The target is a VapC family toxin from a type II toxin-antitoxin system of an Acidimicrobiaceae bacterium. The sequence, possibly just one domain, is: MKFVDTSWWVAWALPDDARHNDALAMSARLGDGERLLTTSLVVGETWTFLRYRDGHRTAVGFLDEVEDFGSVGKLTVHAVTTEEQPRVWRWLRRHNERPYSSVDATSFEVMRARRLREALTFVLRV

The site is mostly helical. It includes the aromatic Trp8, Trp12 and Phe69, a stretch from His20 to Arg29, and charged residues such as Asp32, Asp68 and Lys74.

The binder is a nanobody, numbered sequentially rather than by an antibody scheme, and it starts as: EVQLVESGGGLVQAGGSLRLFCAASGFTSSKDIGAWLRQAPGKRREWVALITSKGSTAYADSVKDRFTISRDNAKNTVSLQMNSLKPEDTAIYFCARARFLYYKLWGQGTQVTVSS

Co-folded model of the target and the binder:
């Protein structure tokens, strides 16, 4: 199982993104049995970026693919819980080595809790 | 009812070249990704190359700089030029059409055999 972040989703969704071919290559290396994990915050951040950067059709197309991938059992969208939030905020208070977003910190907590070390990303250190 | 048909496979000596063709028998979406995969005896099916509707390409490391994928939208074909062939390239080669992370159409496969 691999985690998927906003940077990968955006690169994959936008053909004109400089990282688009790399995102395609990452997806093509996935085995048929490989499962993906993302969070509700990643989906929301990706929607917002696509809606403002490119337009409504692209952003809707992204949600359609998220739902389709979920319906065939290849993607799980983890709903971030109230139990997780205090751990995420504590992590954010302690870490200033980079300008981490709350979405990044939540992704790290979900990955830590599930013992995931692999991700489809262009920005997270794996 | 859409079918993908591979052709161009065969027996070739190491260092040789082959060109594979994949034709669709009916309408396919112009947004679909064209792909080639292969399966050697006793091994899992592996991805080889892909090409997007806008012509962006990606290759597996094992074939990079030796294989070239191309598409002709007017003829609804996807091709794979294979140069500098090695015995380890011996496999059944499948063409496919994909939407994002999901391969939705598959060909029957064509055998490529590279002798030393």
């Amino acid at each position: 199982m691999k985690f998927v972040d906003t940077s990968w989703w955006v690169a994959w969704a936008l053909p004109d993104d400089a990282r688009h071919n790399d995102a395609l290559a990452m997806s093509a290396r996935l085995g048929d049995g490989e499962r993906l994990l993302t969070t509700s915050l990643v989906v929301g951040e990706t929607w917002t970026f696509l809606r403002y950067r490119d337009g409504h059709r692209t952003a809707v197309g992204f949600l359609d693919e998220v739902e389709d991938f979920g319906s065939v059992g290849k993607l799980t969208v983890h709903a971030v819980t109230t139990e997780e939030q205090p751990r995420v905020w504590r992590w954010l208070r302690r870490h200033n080595e980079r300008p981490y977003s709350s979405v990044d910190a939540t992704s790290f907590e979900v990955m830590r809790a599930r013992r995931l070390r692999e991700a489809l990303t262009f920005v997270l250190r794996v | 009812e859409v079918q993908l048909v591979e052709s161009g496979g065969g027996l070739v000596q190491a260092g040789g070249s082959l060109r594979l063709f994949c034709a669709a028998s009916g309408f396919t979406s112009s947004k679909d990704i064209g792909a080639w995969l292969r399966q050697a005896p006793g091994k899992r099916r592996e991805w080889v190359a892909l090409i997007t509707s806008k012509g962006s390409t990606a290759y597996a490391d094992s074939v990079k700089d030796r294989f070239t994928i191309s598409r002709d939208n007017a003829k609804n074909t996807v091709s794979l030029q294979m140069n500098s062939l090695k015995p380890e390239d011996t496999a059944i080669y499948f063409c496919a059409r994909a939407r994002f992370l999901y391969y939705k159409l598959w060909g029957q496969g064509t055998q490529v055999t590279v002798s030393s």

Nothing here comes from an assay: all structures and binding effects are model predictions. Each mutant is made from, and compared with, the best design so far, which I call the template.

The first mutant changes the binder's Lys54 to Arg in CDR2 and Leu101 to Arg in CDR3. Lys54 has no regular partner, while Leu101 rests against the target's Trp8, Trp12, Ser27, Leu36 and Phe69. The pair is predicted to bind worse, and the model cannot place it reliably. Putting a charge into that greasy patch is the likely cost, though the changes are not tested separately.

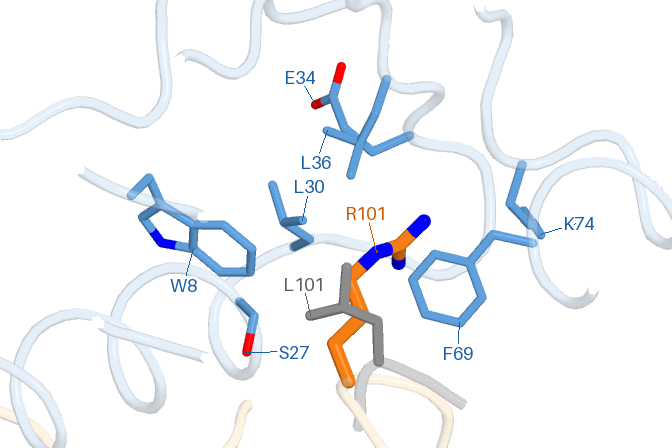
Leu101 to Arg near the target's Trp8, Leu36 and Phe69, with the old side chain gray, the new one orange and target residues blue. In every panel, a dashed line is a polar contact in that particular model; the discussion ignores those that don't recur across predictions.

Next door in CDR3, Phe100, which touches the target's Trp12, changes to Leu. This mutant is predicted to bind better and becomes the template. Leu100 reaches Trp8, Trp12, Ser27 and Phe69, its backbone hydrogen-bonds to Ser27, and the binder's Tyr102 picks up Phe69. A smaller, branched hydrophobe probably settles among the target's rings more easily.

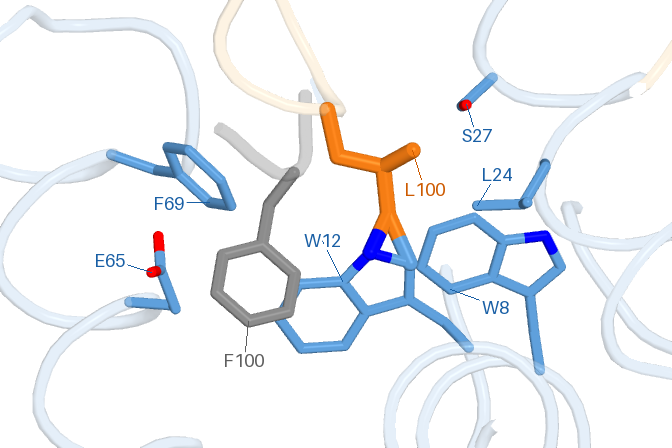
Phe100 to Leu, with the target's Trp8, Trp12, Ser27 and Phe69.

Now take Leu100 to Tyr together with Tyr102 to Lys. Leu100 has the contacts just described, and Tyr102 lies against the target's Phe69, Val72 and Lys74. Predicted binding is far worse, with no dependable bound structure. Tyrosine may be too large and polar at 100, and lysine at 102 may repel Lys74; either could be responsible.

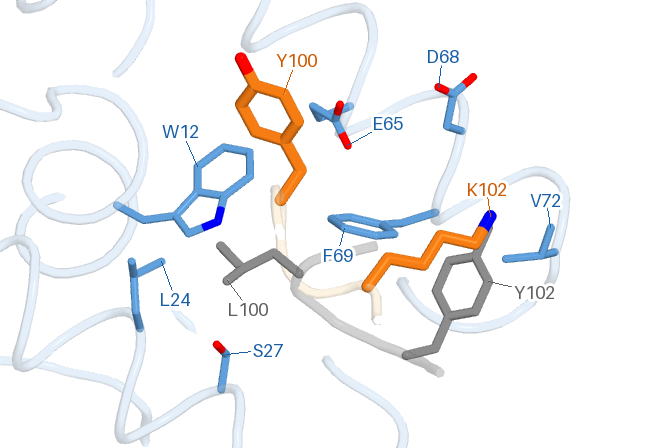
Leu100 to Tyr and Tyr102 to Lys, with the target's Trp12, Phe69 and Val72.

Another CDR3 mutant combines Ala98 to Leu with Tyr102 to Glu. Ala98 has no lasting target contact, and Tyr102 again starts on Phe69, Val72 and Lys74. The combination is predicted to bind better, so both changes go into the template. Glu102 forms a salt bridge with Lys74, while Leu98 only grazes Ser27. The binder's Leu100 trades Trp12 for Asp68 and Val72, and Lys31 in CDR1 pairs with Asp68. Better charge matching is a plausible reason, but this mutant cannot divide the credit.

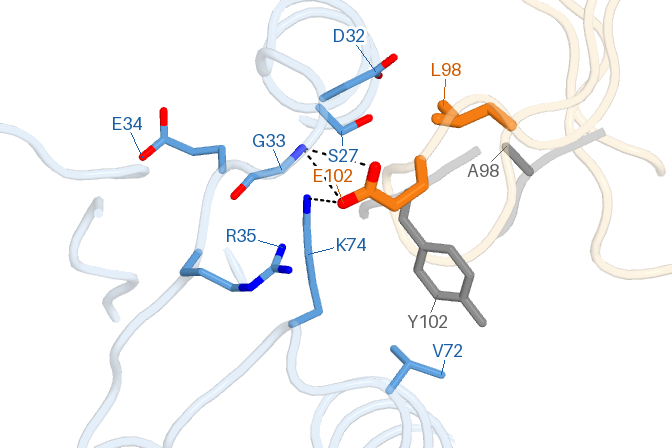
Tyr102 to Glu and Ala98 to Leu, with the target's Ser27, Asp32 and Lys74.

In CDR2, Thr52 sits against the target's Leu24. Changing Thr52 to Phe gives a mutant predicted to bind far worse. No convincing complex emerges, which suggests that a ring needs more room than this spot beside the helix offers.

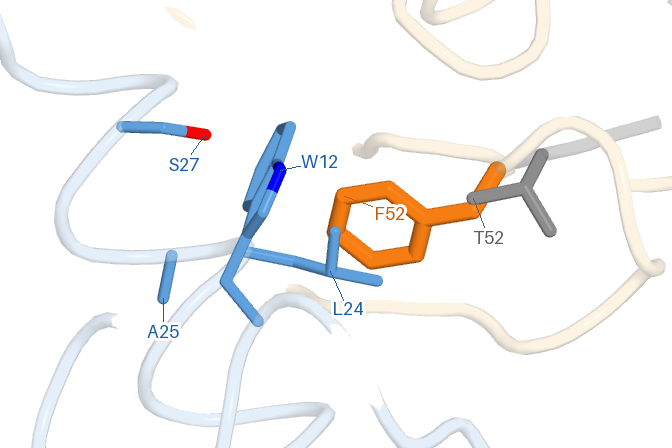
Thr52 to Phe, laid onto the template's pose, with the target's Trp12 and Leu24.

The binder's Ala58, also in CDR2, touches the target's Leu24 and Ala25. With Ala58 to Arg, the nanobody is predicted to bind far worse, and its position becomes uncertain. Alanine lets two surfaces approach closely, and a long, charged side chain probably holds them apart.

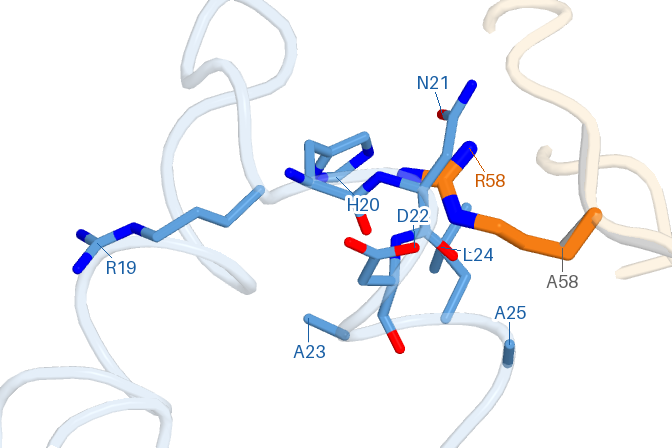
Ala58 to Arg, overlaid on the template's pose, with the target's Asn21, Leu24 and Ala25.

Back in CDR3, Arg99 makes salt bridges with the target's Glu65 and Asp68, and the change is Arg99 to Asn. The prediction is much worse binding, without a trustworthy pose. It is tempting to blame the missing charge, but one substitution cannot separate that from an effect of asparagine on the loop's shape.

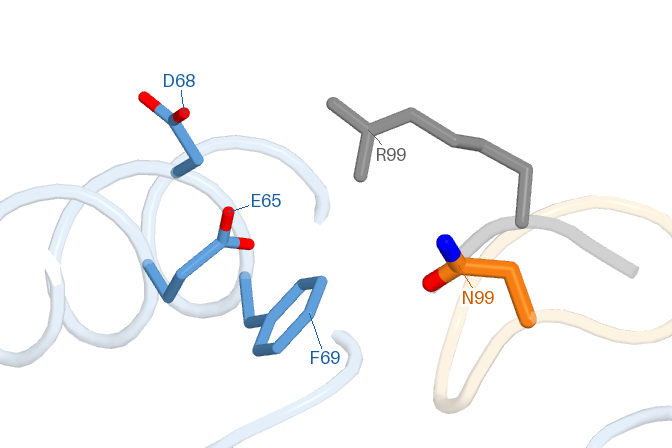
Arg99 to Asn, with the target's Glu65, Asp68 and Phe69.

What about Ala58 to Ile, at the same contact with Leu24 and Ala25? This one is predicted to bind worse. Ile58 keeps both partners and adds Asn21, but the binder's Trp47 loses Ala25, Leu50 loses Leu24, and Ser56 loses its hydrogen bond to His20. The extra bulk seems to lever its neighbors off the helix, so a local gain costs contacts elsewhere.

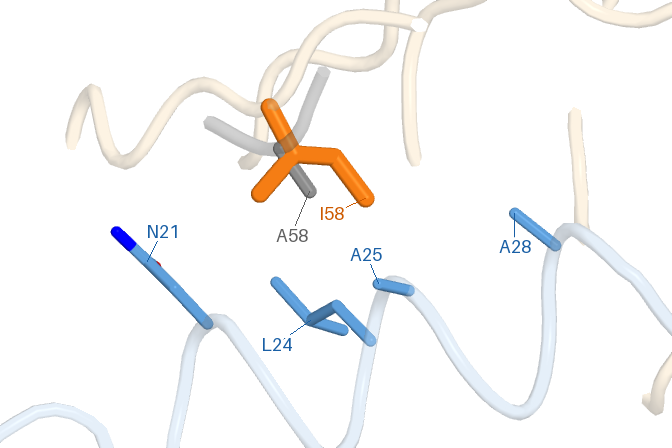
Ala58 to Ile, with the target's Asn21, Leu24 and Ala25.

Leu50 in CDR2 lies on the target's Leu24 and Ala28. The mutant with Leu50 to Tyr is predicted to bind far worse, and the model finds no clear way to dock it. A rigid aromatic ring probably fits this close contact poorly.

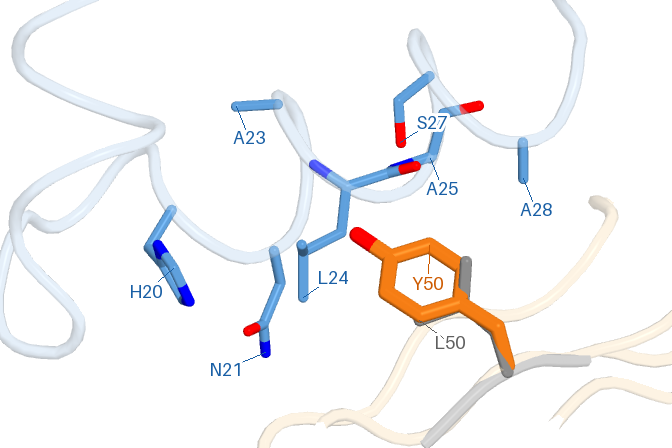
Leu50 to Tyr, superposed on the template's pose, with the target's Leu24, Ser27 and Ala28.

Leu50 to Phe comes paired with Leu98 to Pro, replacing that same Leu24 and Ala28 contact and a light brush with Ser27. The pair is also predicted to bind far worse, with no reliable placement. That is consistent with rings being too bulky at 50, although proline could distort the base of CDR3 by itself.

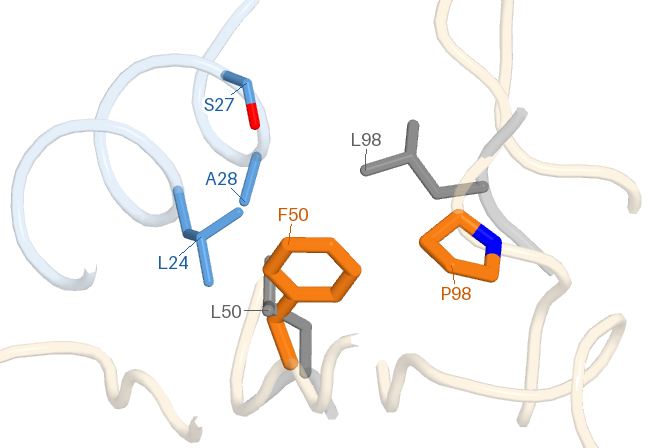
Leu50 to Phe and Leu98 to Pro, laid onto the template's pose, with the target's Leu24, Ser27 and Ala28.

Arg99 to Tyr returns to the residue that bridges to the target's Glu65 and Asp68. The mutant is predicted to bind better and takes over as the template. Tyr99 has no consistent target contact, and the binder's Leu101 lets go of Ser27, so the contacts do not explain the gain. Evidently the salt bridges are dispensable. Perhaps tyrosine supports the loop in a way asparagine cannot.

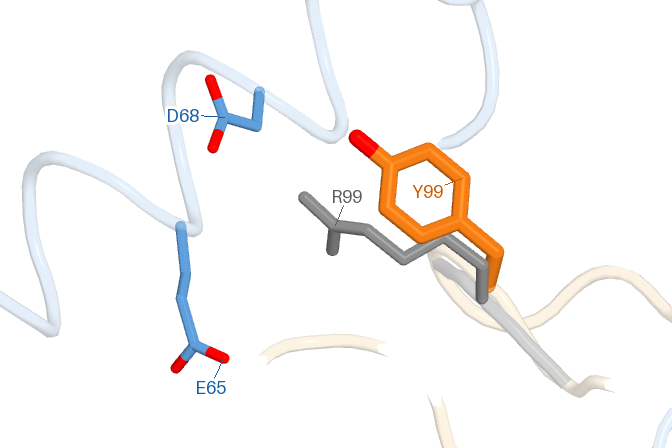
Arg99 to Tyr, with the target's Glu65 and Asp68.

Thr57 in CDR2 hydrogen-bonds through its backbone to the target's Asn21. After Thr57 to His, predicted binding is about the same, and the template keeps threonine. The bond survives, while the target's Ala28 gains a contact with Leu50 and loses one with Tyr103. A backbone bond needs no particular side chain, which likely explains the tolerance.

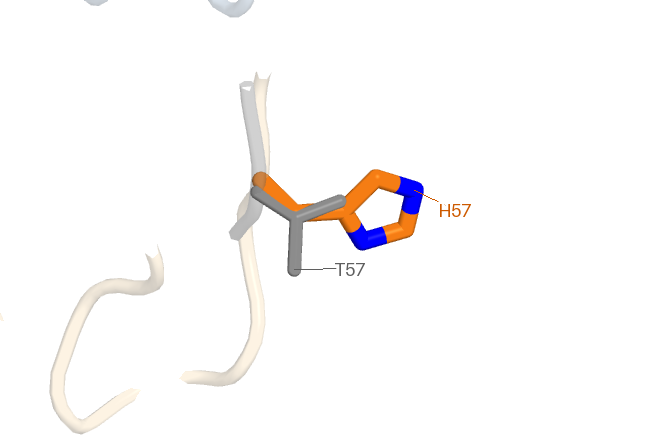
Thr57 to His, with no target residue close enough to be drawn.

Glu102 to Tyr restores the original residue at that CDR3 position. The glutamate lies against the target's Lys74, forms a salt bridge with it and hydrogen-bonds to the backbone of Gly33, though it is also near the like-charged Asp32. The reversion is predicted to bind far worse and has no well-defined pose. This isolates Glu102 as important in the current template, probably through those polar bonds, even though the earlier loop accommodated tyrosine.

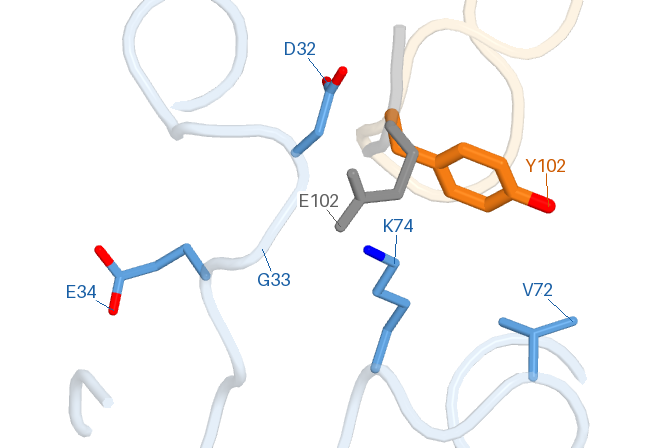
Glu102 to Tyr, with the target's Asp32, Gly33 and Lys74.

In CDR2, Lys54 to Ala is combined with Ser56 to Asn. Lys54 now just skims the target's Pro15, and Ser56 hydrogen-bonds to His20. Predicted binding is essentially unchanged, so neither change is kept. Ala54 has no regular contact, while Asn56 leans on His20 and bonds to the backbone of Pro15. One polar contact appears to stand in for another.

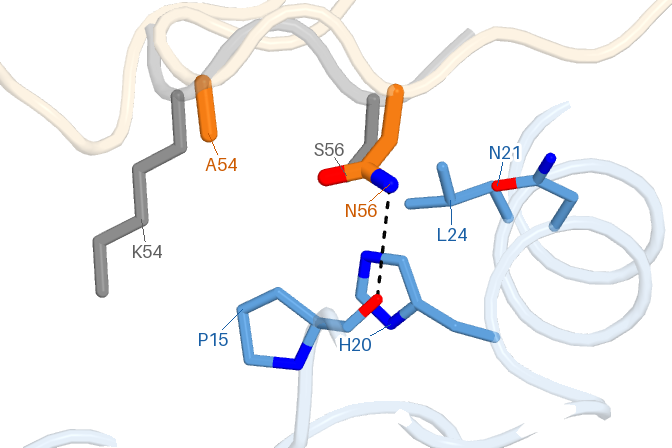
Ser56 to Asn and Lys54 to Ala, with the target's Pro15 and His20.

Tyr103 in CDR3 rests on the target's Ala28 and hydrogen-bonds to its backbone. Changing Tyr103 to Ile is predicted to make binding far worse. Ile103 makes no sustained contact, the binder's Trp47 loses Arg29, and Leu101 loses Leu30. New contacts from Leu50, Ser56 and Ala58 do not compensate. Isoleucine has neither tyrosine's reach nor its hydroxyl, so it probably cannot hold this end of the helix.

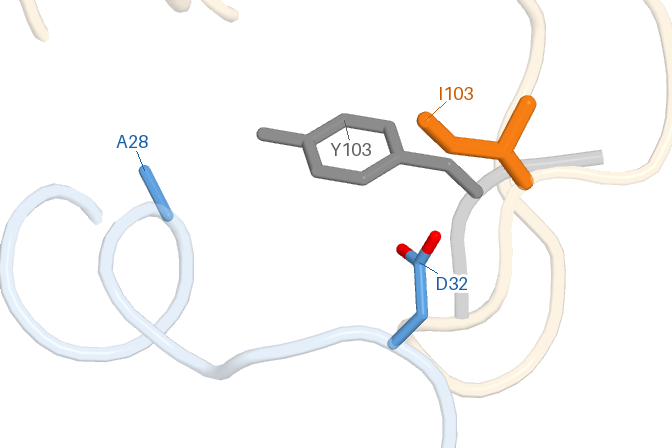
Tyr103 to Ile, with the target's Ala28 and Asp32.

Thr52 to Ala and Ser56 to Ala trim the CDR2 residues that touch the target's Leu24 and bond to His20, respectively. Together they are predicted to bind worse. Ala52 falls out of contact, and Ala56 only brushes His20, Asn21 and Leu24. The binder's Ile33, Leu50 and Ala58 gain contacts, but the Lys31 salt bridge goes, as does the packing of Glu102 on Lys74 and Tyr103 on Ala28. The nanobody seems to shift, and neither change can be blamed alone.

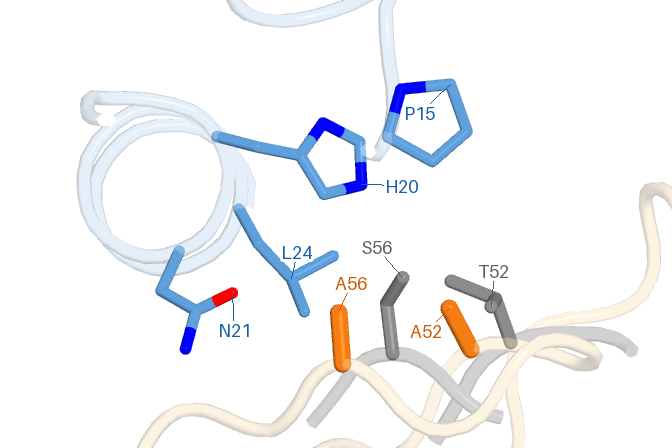
Ser56 to Ala and Thr52 to Ala, with the target's His20, Asn21 and Leu24.

The best design overall carries Ala98 to Leu, Arg99 to Tyr, Phe100 to Leu and Tyr102 to Glu, all in CDR3. It is predicted to bind far better than the start, with a confidently modelled interface: EVQLVESGGGLVQAGGSLRLFCAASGFTSSKDIGAWLRQAPGKRREWVALITSKGSTAYADSVKDRFTISRDNAKNTVSLQMNSLKPEDTAIYFCARLYLLEYKLWGQGTQVTVSS

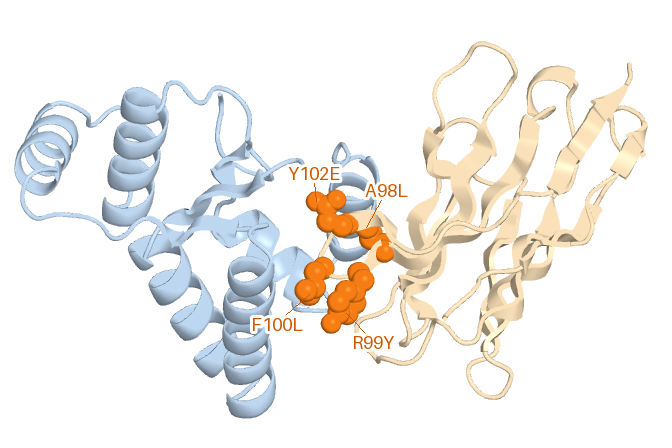
The final complex, with the target pale blue, the binder pale orange and the side chains that differ from the start as orange spheres.

For this target, the predictions favor a close, modestly sized binder surface along the helix from His20 to Arg29. Keep framework Trp47 on Ala25, Ala28 and Arg29, Leu50 and Thr52 on Leu24, and Ala58 on Ala25. A small polar residue at 56 suits His20, while 57 works through its backbone and is more forgiving.

In CDR3, they favor leucine at 100 and 101 for the hydrophobic surface around the target's Trp12, Leu30, Phe69 and Val72, glutamate at 102 facing Lys74, and tyrosine at 103 on Ala28. The binder's Lys31 adds a modelled salt bridge to Asp68. Tyrosine is preferred at 99 for reasons the contacts leave open, and Leu98 is never tested alone.

The predictions argue against rings at 50 or 52, extra bulk at 58, asparagine at 99, tyrosine at 102 in the final loop and isoleucine at 103. Positive charge at 101 or 102 also looks unfavorable, though that evidence comes only from paired changes.